Scientist: The target is a phage protein from Enterobacterales: MKTEMIIEKVIDAGLSVFEHENNGDFGDGVMHLTIVGGVRRVEFYPTTETVYANAVKGKFPVFKQKNAGITVAIRIAKSGV

The starting binder is a nanobody: QVQLVETGGGLVQPGGSLRLSCTASGFTFKYVFQHWVRQAPGKGLEWLSSIIFYRGRISYADSVKGRFTISRDNAKNTLYLQMNSLQPDDTAVYFCARDAGSPFGGGYEYWGQGTQVTVSS

Where do they meet?

Colleague: Numbering each chain sequentially, the binder's CDR1 lies along target residues Ser16 to Glu19. CDR2 faces a target helix carrying hydrophobic Ile7 and Ile11 and acidic Glu4, Glu8 and Asp12. CDR3 reaches the target loop from Gly37 to Arg41. All structures and binding outcomes here are computed, not measured. Each design is compared with the parent, the best so far, which stays until beaten.

Scientist: What happens with glycine in place of the binder's Tyr31 and methionine in place of Phe33?

Colleague: A large predicted loss. Both parent rings lie against target Ile11. The model cannot place this design reliably, so lost hydrophobic cover is only an inference.

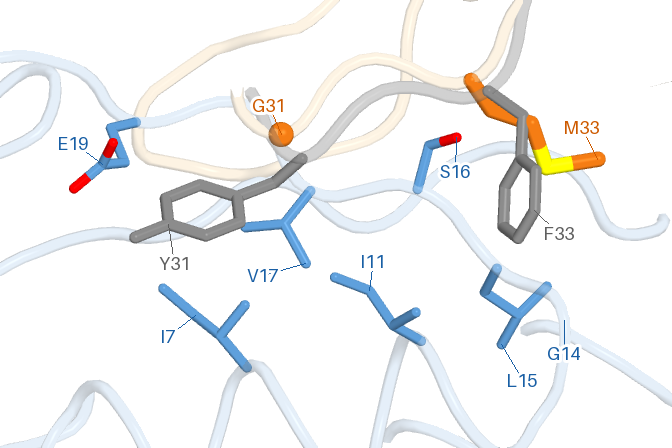
Gly31 and Met33 overlaid on the parent's pose near target Ile11, with old side chains gray, new ones orange and target residues blue. The close-ups each come from a single predicted structure, whose polar contacts are dashed; a bond that most other predictions lack is treated as absent in the text.

Scientist: And arginine in place of Tyr31, histidine in place of Arg98 and serine in place of Gly106?

Colleague: It is predicted to bind far worse, with no dependable structure. Charged arginine may poorly replace a ring resting on target Ile7 and Ile11.

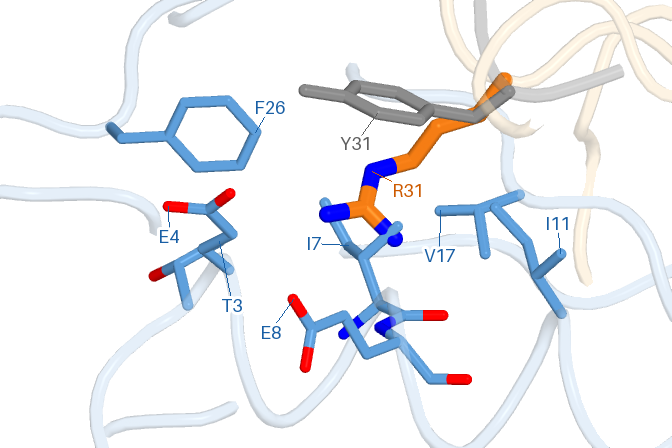
Arg31 overlaid on the parent's pose near target Ile7 and Ile11.

Scientist: Tryptophan in place of Ile52, with leucine in place of Arg57?

Colleague: Expect a much weaker binder. Its placement is uncertain, but leucine cannot keep arginine's salt bridge to target Asp12, and tryptophan may crowd target Ile11.

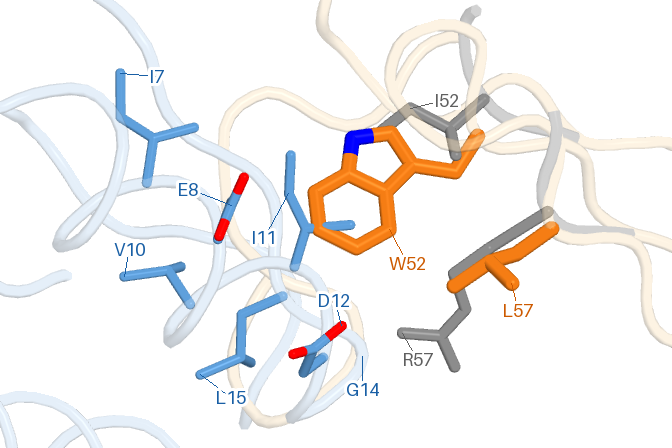
Trp52 and Leu57 overlaid on the parent's pose near target Ile11 and Asp12.

Scientist: Leucine in place of Phe33 and aspartate in place of Gly106?

Colleague: Far less likely to bind, by the model, which settles on no arrangement. Leucine may be too small to cover target Ile11 and Gly14 through Ser16 as phenylalanine does.

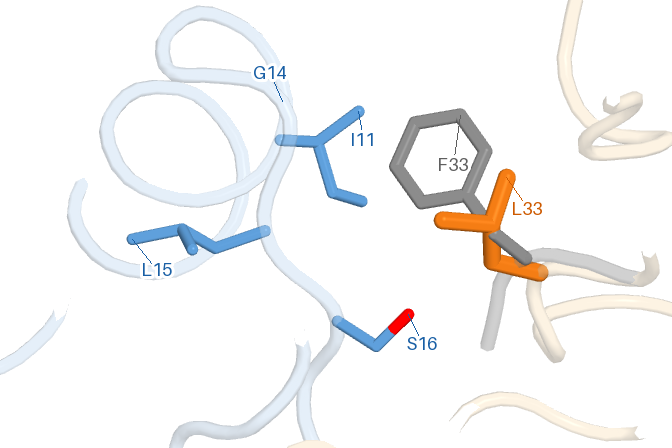
Leu33 overlaid on the parent's pose near target Ile11 and Ser16.

Scientist: What about tryptophan in place of Phe33 and glycine in place of Ala100?

Colleague: A predicted gain, and both changes carry forward. Tryptophan keeps phenylalanine's contacts and adds a hydrogen bond to target Leu15's backbone, while binder Arg57 gains a salt bridge to target Glu8. Position 100's contacts are unchanged, so the indole NH plausibly helps, though neither change is tested alone.

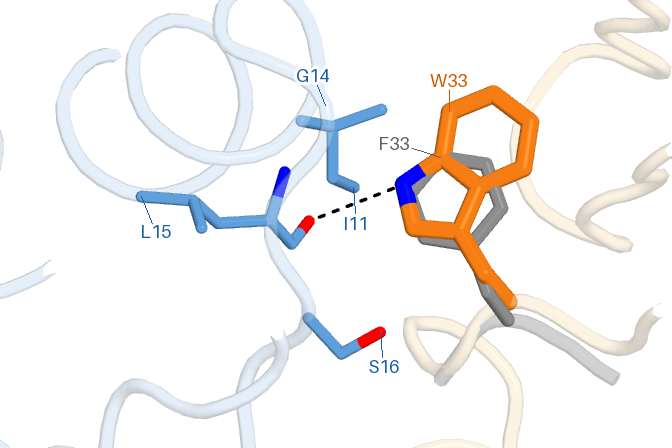
Trp33 with target Ile11, Gly14, Leu15 and Ser16.

Scientist: Leucine in place of Trp33 and tyrosine in place of Gly101?

Colleague: That is predicted to bind much worse. Leucine loses packing against target Ile11 and Ser16, plus the Leu15 hydrogen bond. Tyrosine's new contacts, including target His20 and Arg41, apparently cannot compensate.

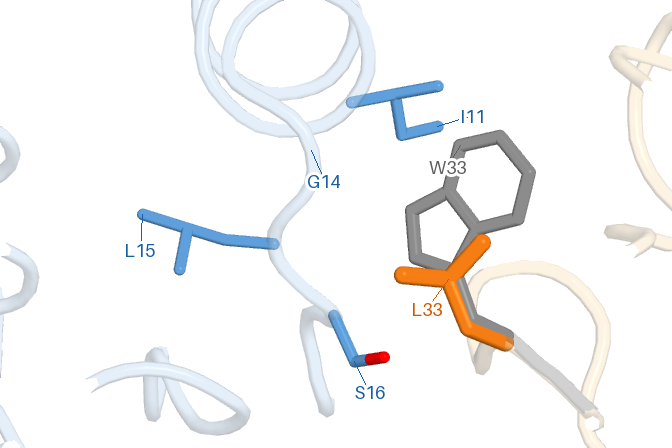
Leu33 with target Ile11, Gly14, Leu15 and Ser16.

Scientist: Tyrosine in place of Phe29, and proline in place of both Asp99 and Gly107?

Colleague: This is expected to be a stronger binder and becomes the parent. Pro99 gives up a hydrogen bond to target Ser16 and nestles against Val36 and Gly37, while Tyr29 and Pro107 only graze the target. Binder Tyr54 and Pro103 gain hydrogen bonds to target Glu8 and Arg41, respectively. The prolines may stiffen CDR3 in a fitting shape.

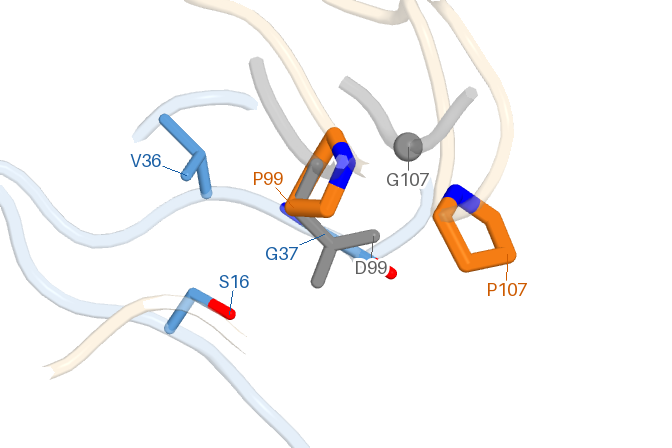
Pro99 and Pro107 with target Ser16, Val36 and Gly37.

Scientist: Glycine in place of Arg55 and aspartate in place of Phe104?

Colleague: Predicted binding is about level, so the parent stays. Arginine's salt bridges to target Glu4 and Glu8 vanish, while aspartate forms one with target Lys59. The effects may cancel.

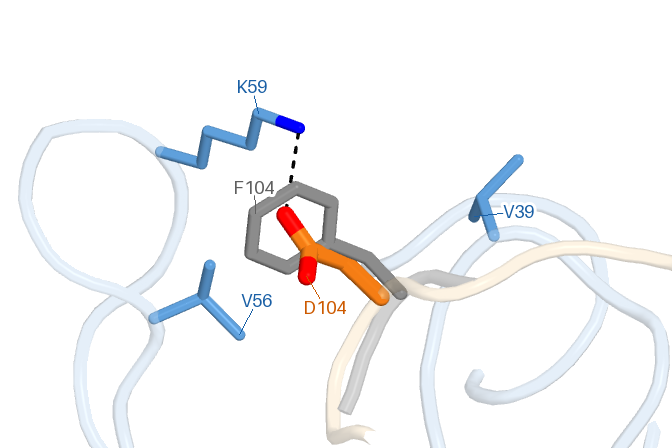
Asp104 with target Val39, Val56 and Lys59.

Scientist: Isoleucine in place of Tyr31, leucine in place of Arg55 and asparagine in place of Phe104?

Colleague: The predicted loss is large. Isoleucine keeps the backbone bond to target Val17 but misses Ile7 and Glu19. Binder positions 54 and 55 also lose their bonds to the target's Glu4 and Glu8.

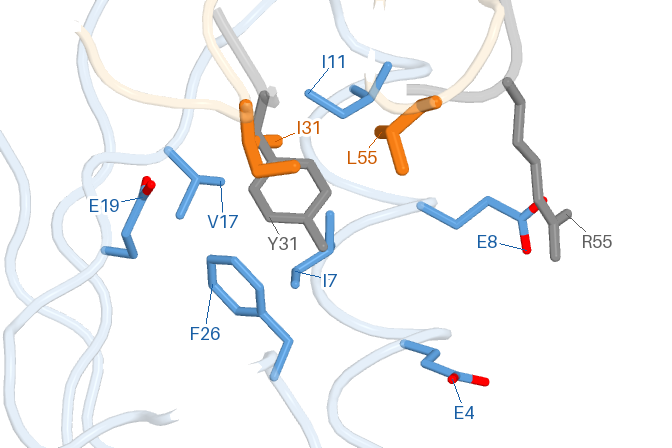
Ile31 and Leu55 with target Glu4, Ile7, Glu8 and Val17.

Scientist: How about histidine in place of Tyr54 and phenylalanine in place of Arg57?

Colleague: It is predicted to bind worse. Histidine bonds to target Glu8 but not Glu4, which also loses its bridge to binder Arg55. Phenylalanine still touches target Ile11 but cannot pair with Asp12, suggesting packing alone is insufficient.

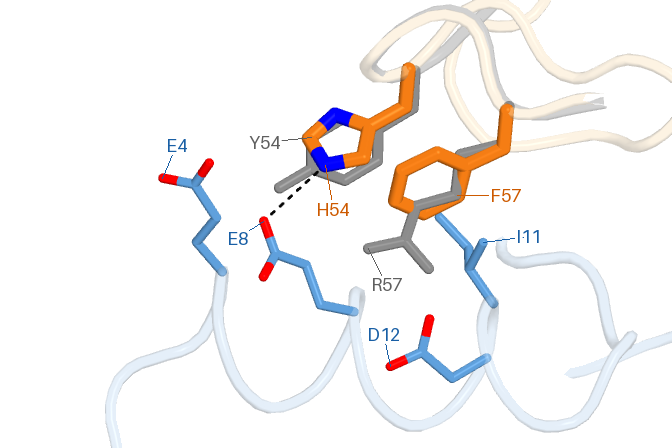
His54 and Phe57 with target Glu4, Glu8, Ile11 and Asp12.

Scientist: Leucine in place of Tyr31, serine in place of Trp33 and phenylalanine in place of Ile52?

Colleague: A far weaker binder is expected. No trustworthy structure emerges, but all three parent residues touch target Ile11, so that cluster is probably disrupted.

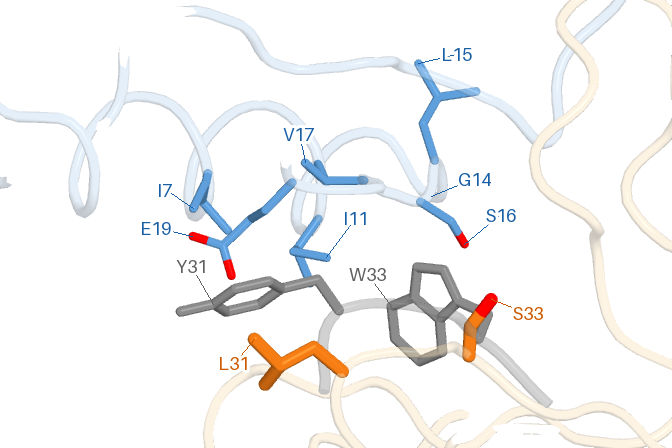
Leu31 and Ser33 overlaid on the parent's pose near target Ile11.

Scientist: Leucine in place of Ile52, tyrosine in place of Arg98 and serine in place of Gly106?

Colleague: A predicted loss. Leucine still meets target Ile11, and serine keeps the backbone bond to target Gly38. Position 98 loses a faint contact with target Phe18, and binder Pro99 leaves target Gly37, but neither clearly explains the result.

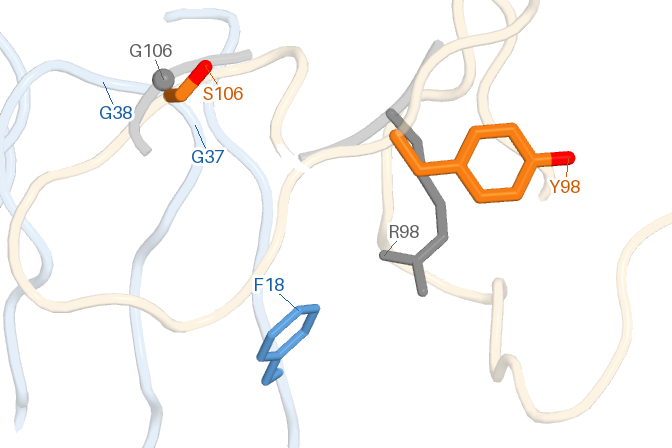
Tyr98 and Ser106 with target Phe18, Gly37 and Gly38.

Scientist: Arginine in place of Tyr31, leucine in place of Tyr54 and glycine in place of Arg55?

Colleague: By the model, binding is much less likely. Arg31 pairs with target Glu19 but stops packing against Ile11 and Val17, and neither Leu54 nor Gly55 holds the helix.

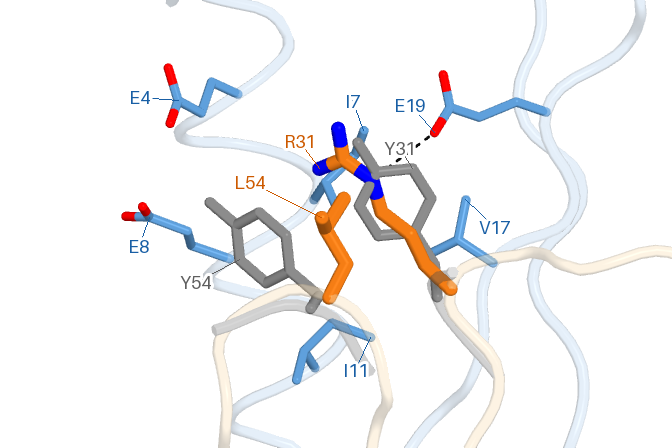
Arg31 and Leu54 with target Glu8, Ile11 and Glu19.

Scientist: Tyrosine in place of Phe104 and glycine in place of Pro107?

Colleague: Expect a weaker binder. Contact with target Val56 fades, and binder Pro99 slips off target Gly37, perhaps because glycine loosens CDR3.

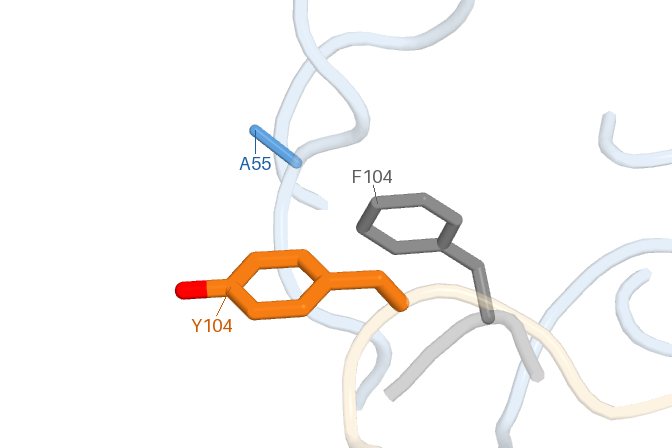
Tyr104 near target Ala55, with the parent overlaid on the new pose.

Scientist: And histidine in place of Trp33, again with tyrosine in place of Phe104?

Colleague: This is predicted to bind far worse. Histidine keeps the hydrogen bond to target Leu15 but loses Ile11 and Gly14. Tyrosine retains target Val56 and bonds to Lys57's backbone, so the smaller ring at 33 seems the likelier cause.

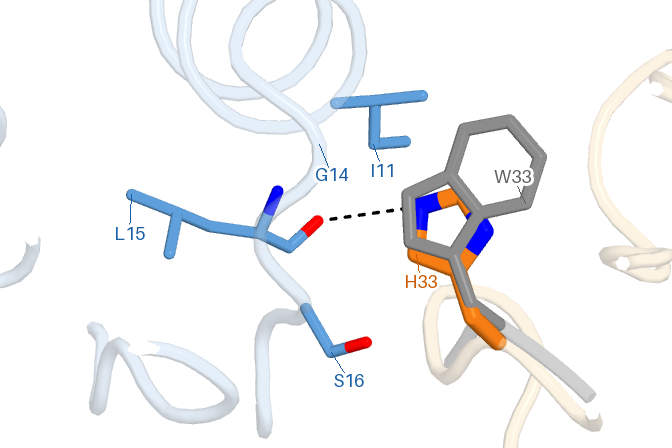
His33 with target Ile11, Gly14, Leu15 and Ser16.

Scientist: Asparagine in place of Tyr31, glycine in place of Ile52 and arginine in place of Gly101?

Colleague: A large predicted loss, without a reliable structure to inspect. The first two changes presumably strip hydrophobic cover from target Ile11.

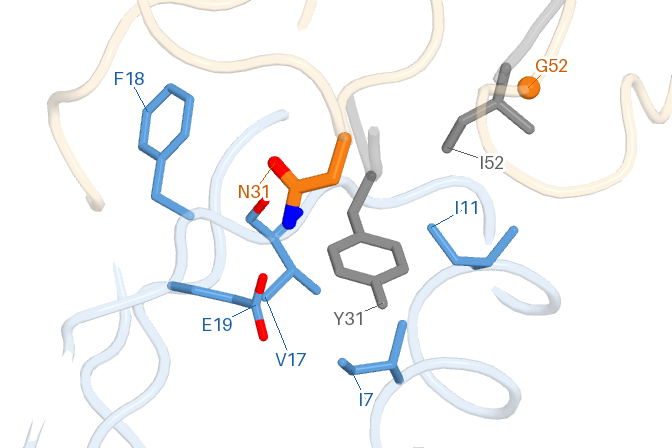
Asn31 and Gly52 overlaid on the parent's pose near target Ile7 and Ile11.

Scientist: Lysine in place of Arg57, leucine in place of Pro99 and glutamate in place of Pro107?

Colleague: It is expected to be a much weaker binder. Lysine keeps the bridge to target Asp12 but loses Ile11. CDR3 loses close packing at 99 and both backbone bonds to target Arg41, consistent with the prolines shaping that loop.

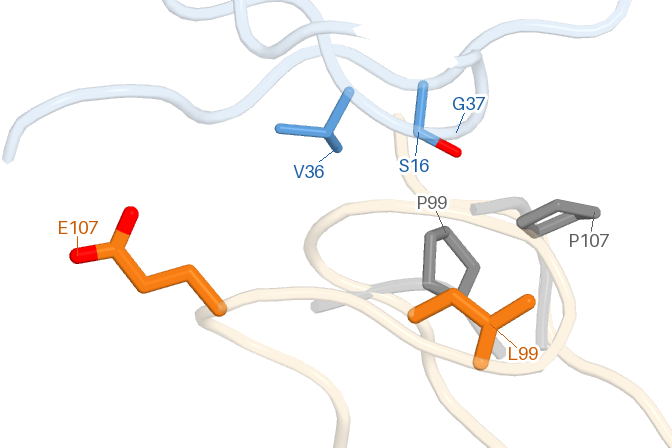
Leu99 and Glu107 with target Ser16, Val36 and Gly37.

Scientist: Glutamate in place of Arg55, glutamine in place of Gly100 and threonine in place of Pro103?

Colleague: Less likely to bind, by the model. Glutamate replaces two salt bridges with probable repulsion from target Glu8, and threonine loses proline's backbone bond to target Arg41.

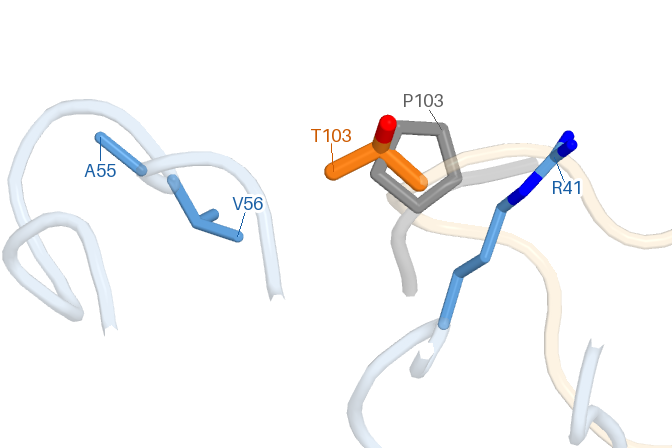
Thr103 with target Arg41, Ala55 and Val56.

Scientist: Asparagine in place of Tyr54, glutamate in place of Gly101 and tryptophan in place of Phe104?

Colleague: It is predicted to bind worse. The shorter asparagine loses target Glu4 and Glu8, which may outweigh glutamate's new hydrogen bond to target His20. Tryptophan simply keeps contact with target Val56.

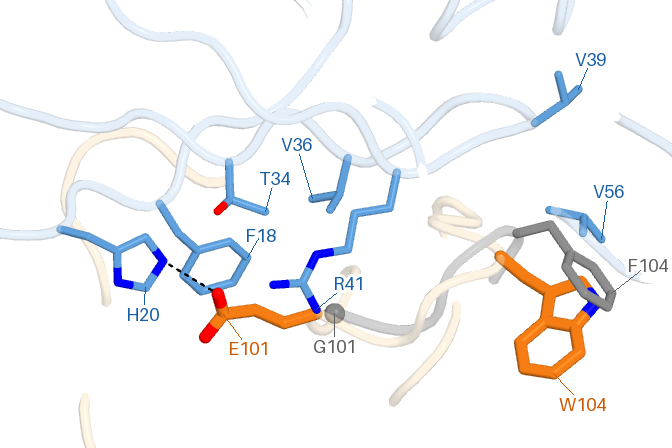
Glu101 and Trp104 with target Phe18, His20, Arg41 and Val56.

Scientist: Which design is best overall?

Colleague: The parent carrying Tyr29, Trp33, Pro99, Gly100 and Pro107, predicted to bind far better than the start: QVQLVETGGGLVQPGGSLRLSCTASGFTYKYVWQHWVRQAPGKGLEWLSSIIFYRGRISYADSVKGRFTISRDNAKNTLYLQMNSLQPDDTAVYFCARPGGSPFGGPYEYWGQGTQVTVSS

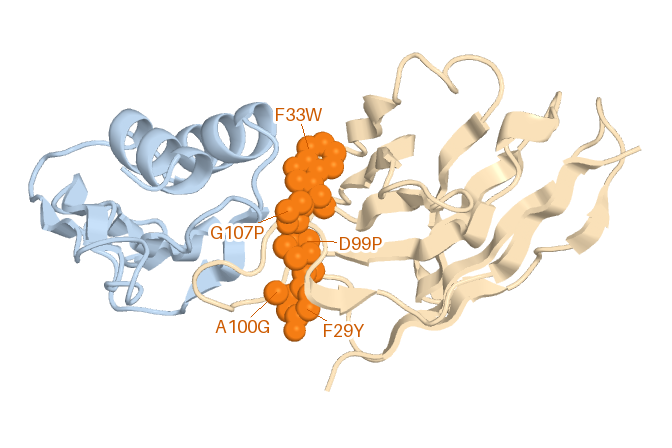
The final complex, target pale blue and binder pale orange, with changed side chains as orange spheres.

Scientist: So what does this target want from a binder?

Colleague: The predictions favor large aromatics at binder positions 31 and 33. Tyr31 and Trp33 join Ile52 around target Ile11 while hydrogen bonding along target Leu15 to Val17. The acidic helix suits long donors and positive charges, as in binder Tyr54, Arg55 and Arg57, although glycine at 55 is tolerated alongside aspartate at 104. In CDR3, they favor prolines at 99 and 107, Phe104 against target Val56, and backbone bonds from Gly101 and Pro103 to target Arg41 and from Gly106 to target Gly38.

Because the changes come in groups, individual roles remain inferences. Still, the predictions argue against small or nonaromatic residues at 31 and 33, negative charge facing the helix, and removing the CDR3 prolines.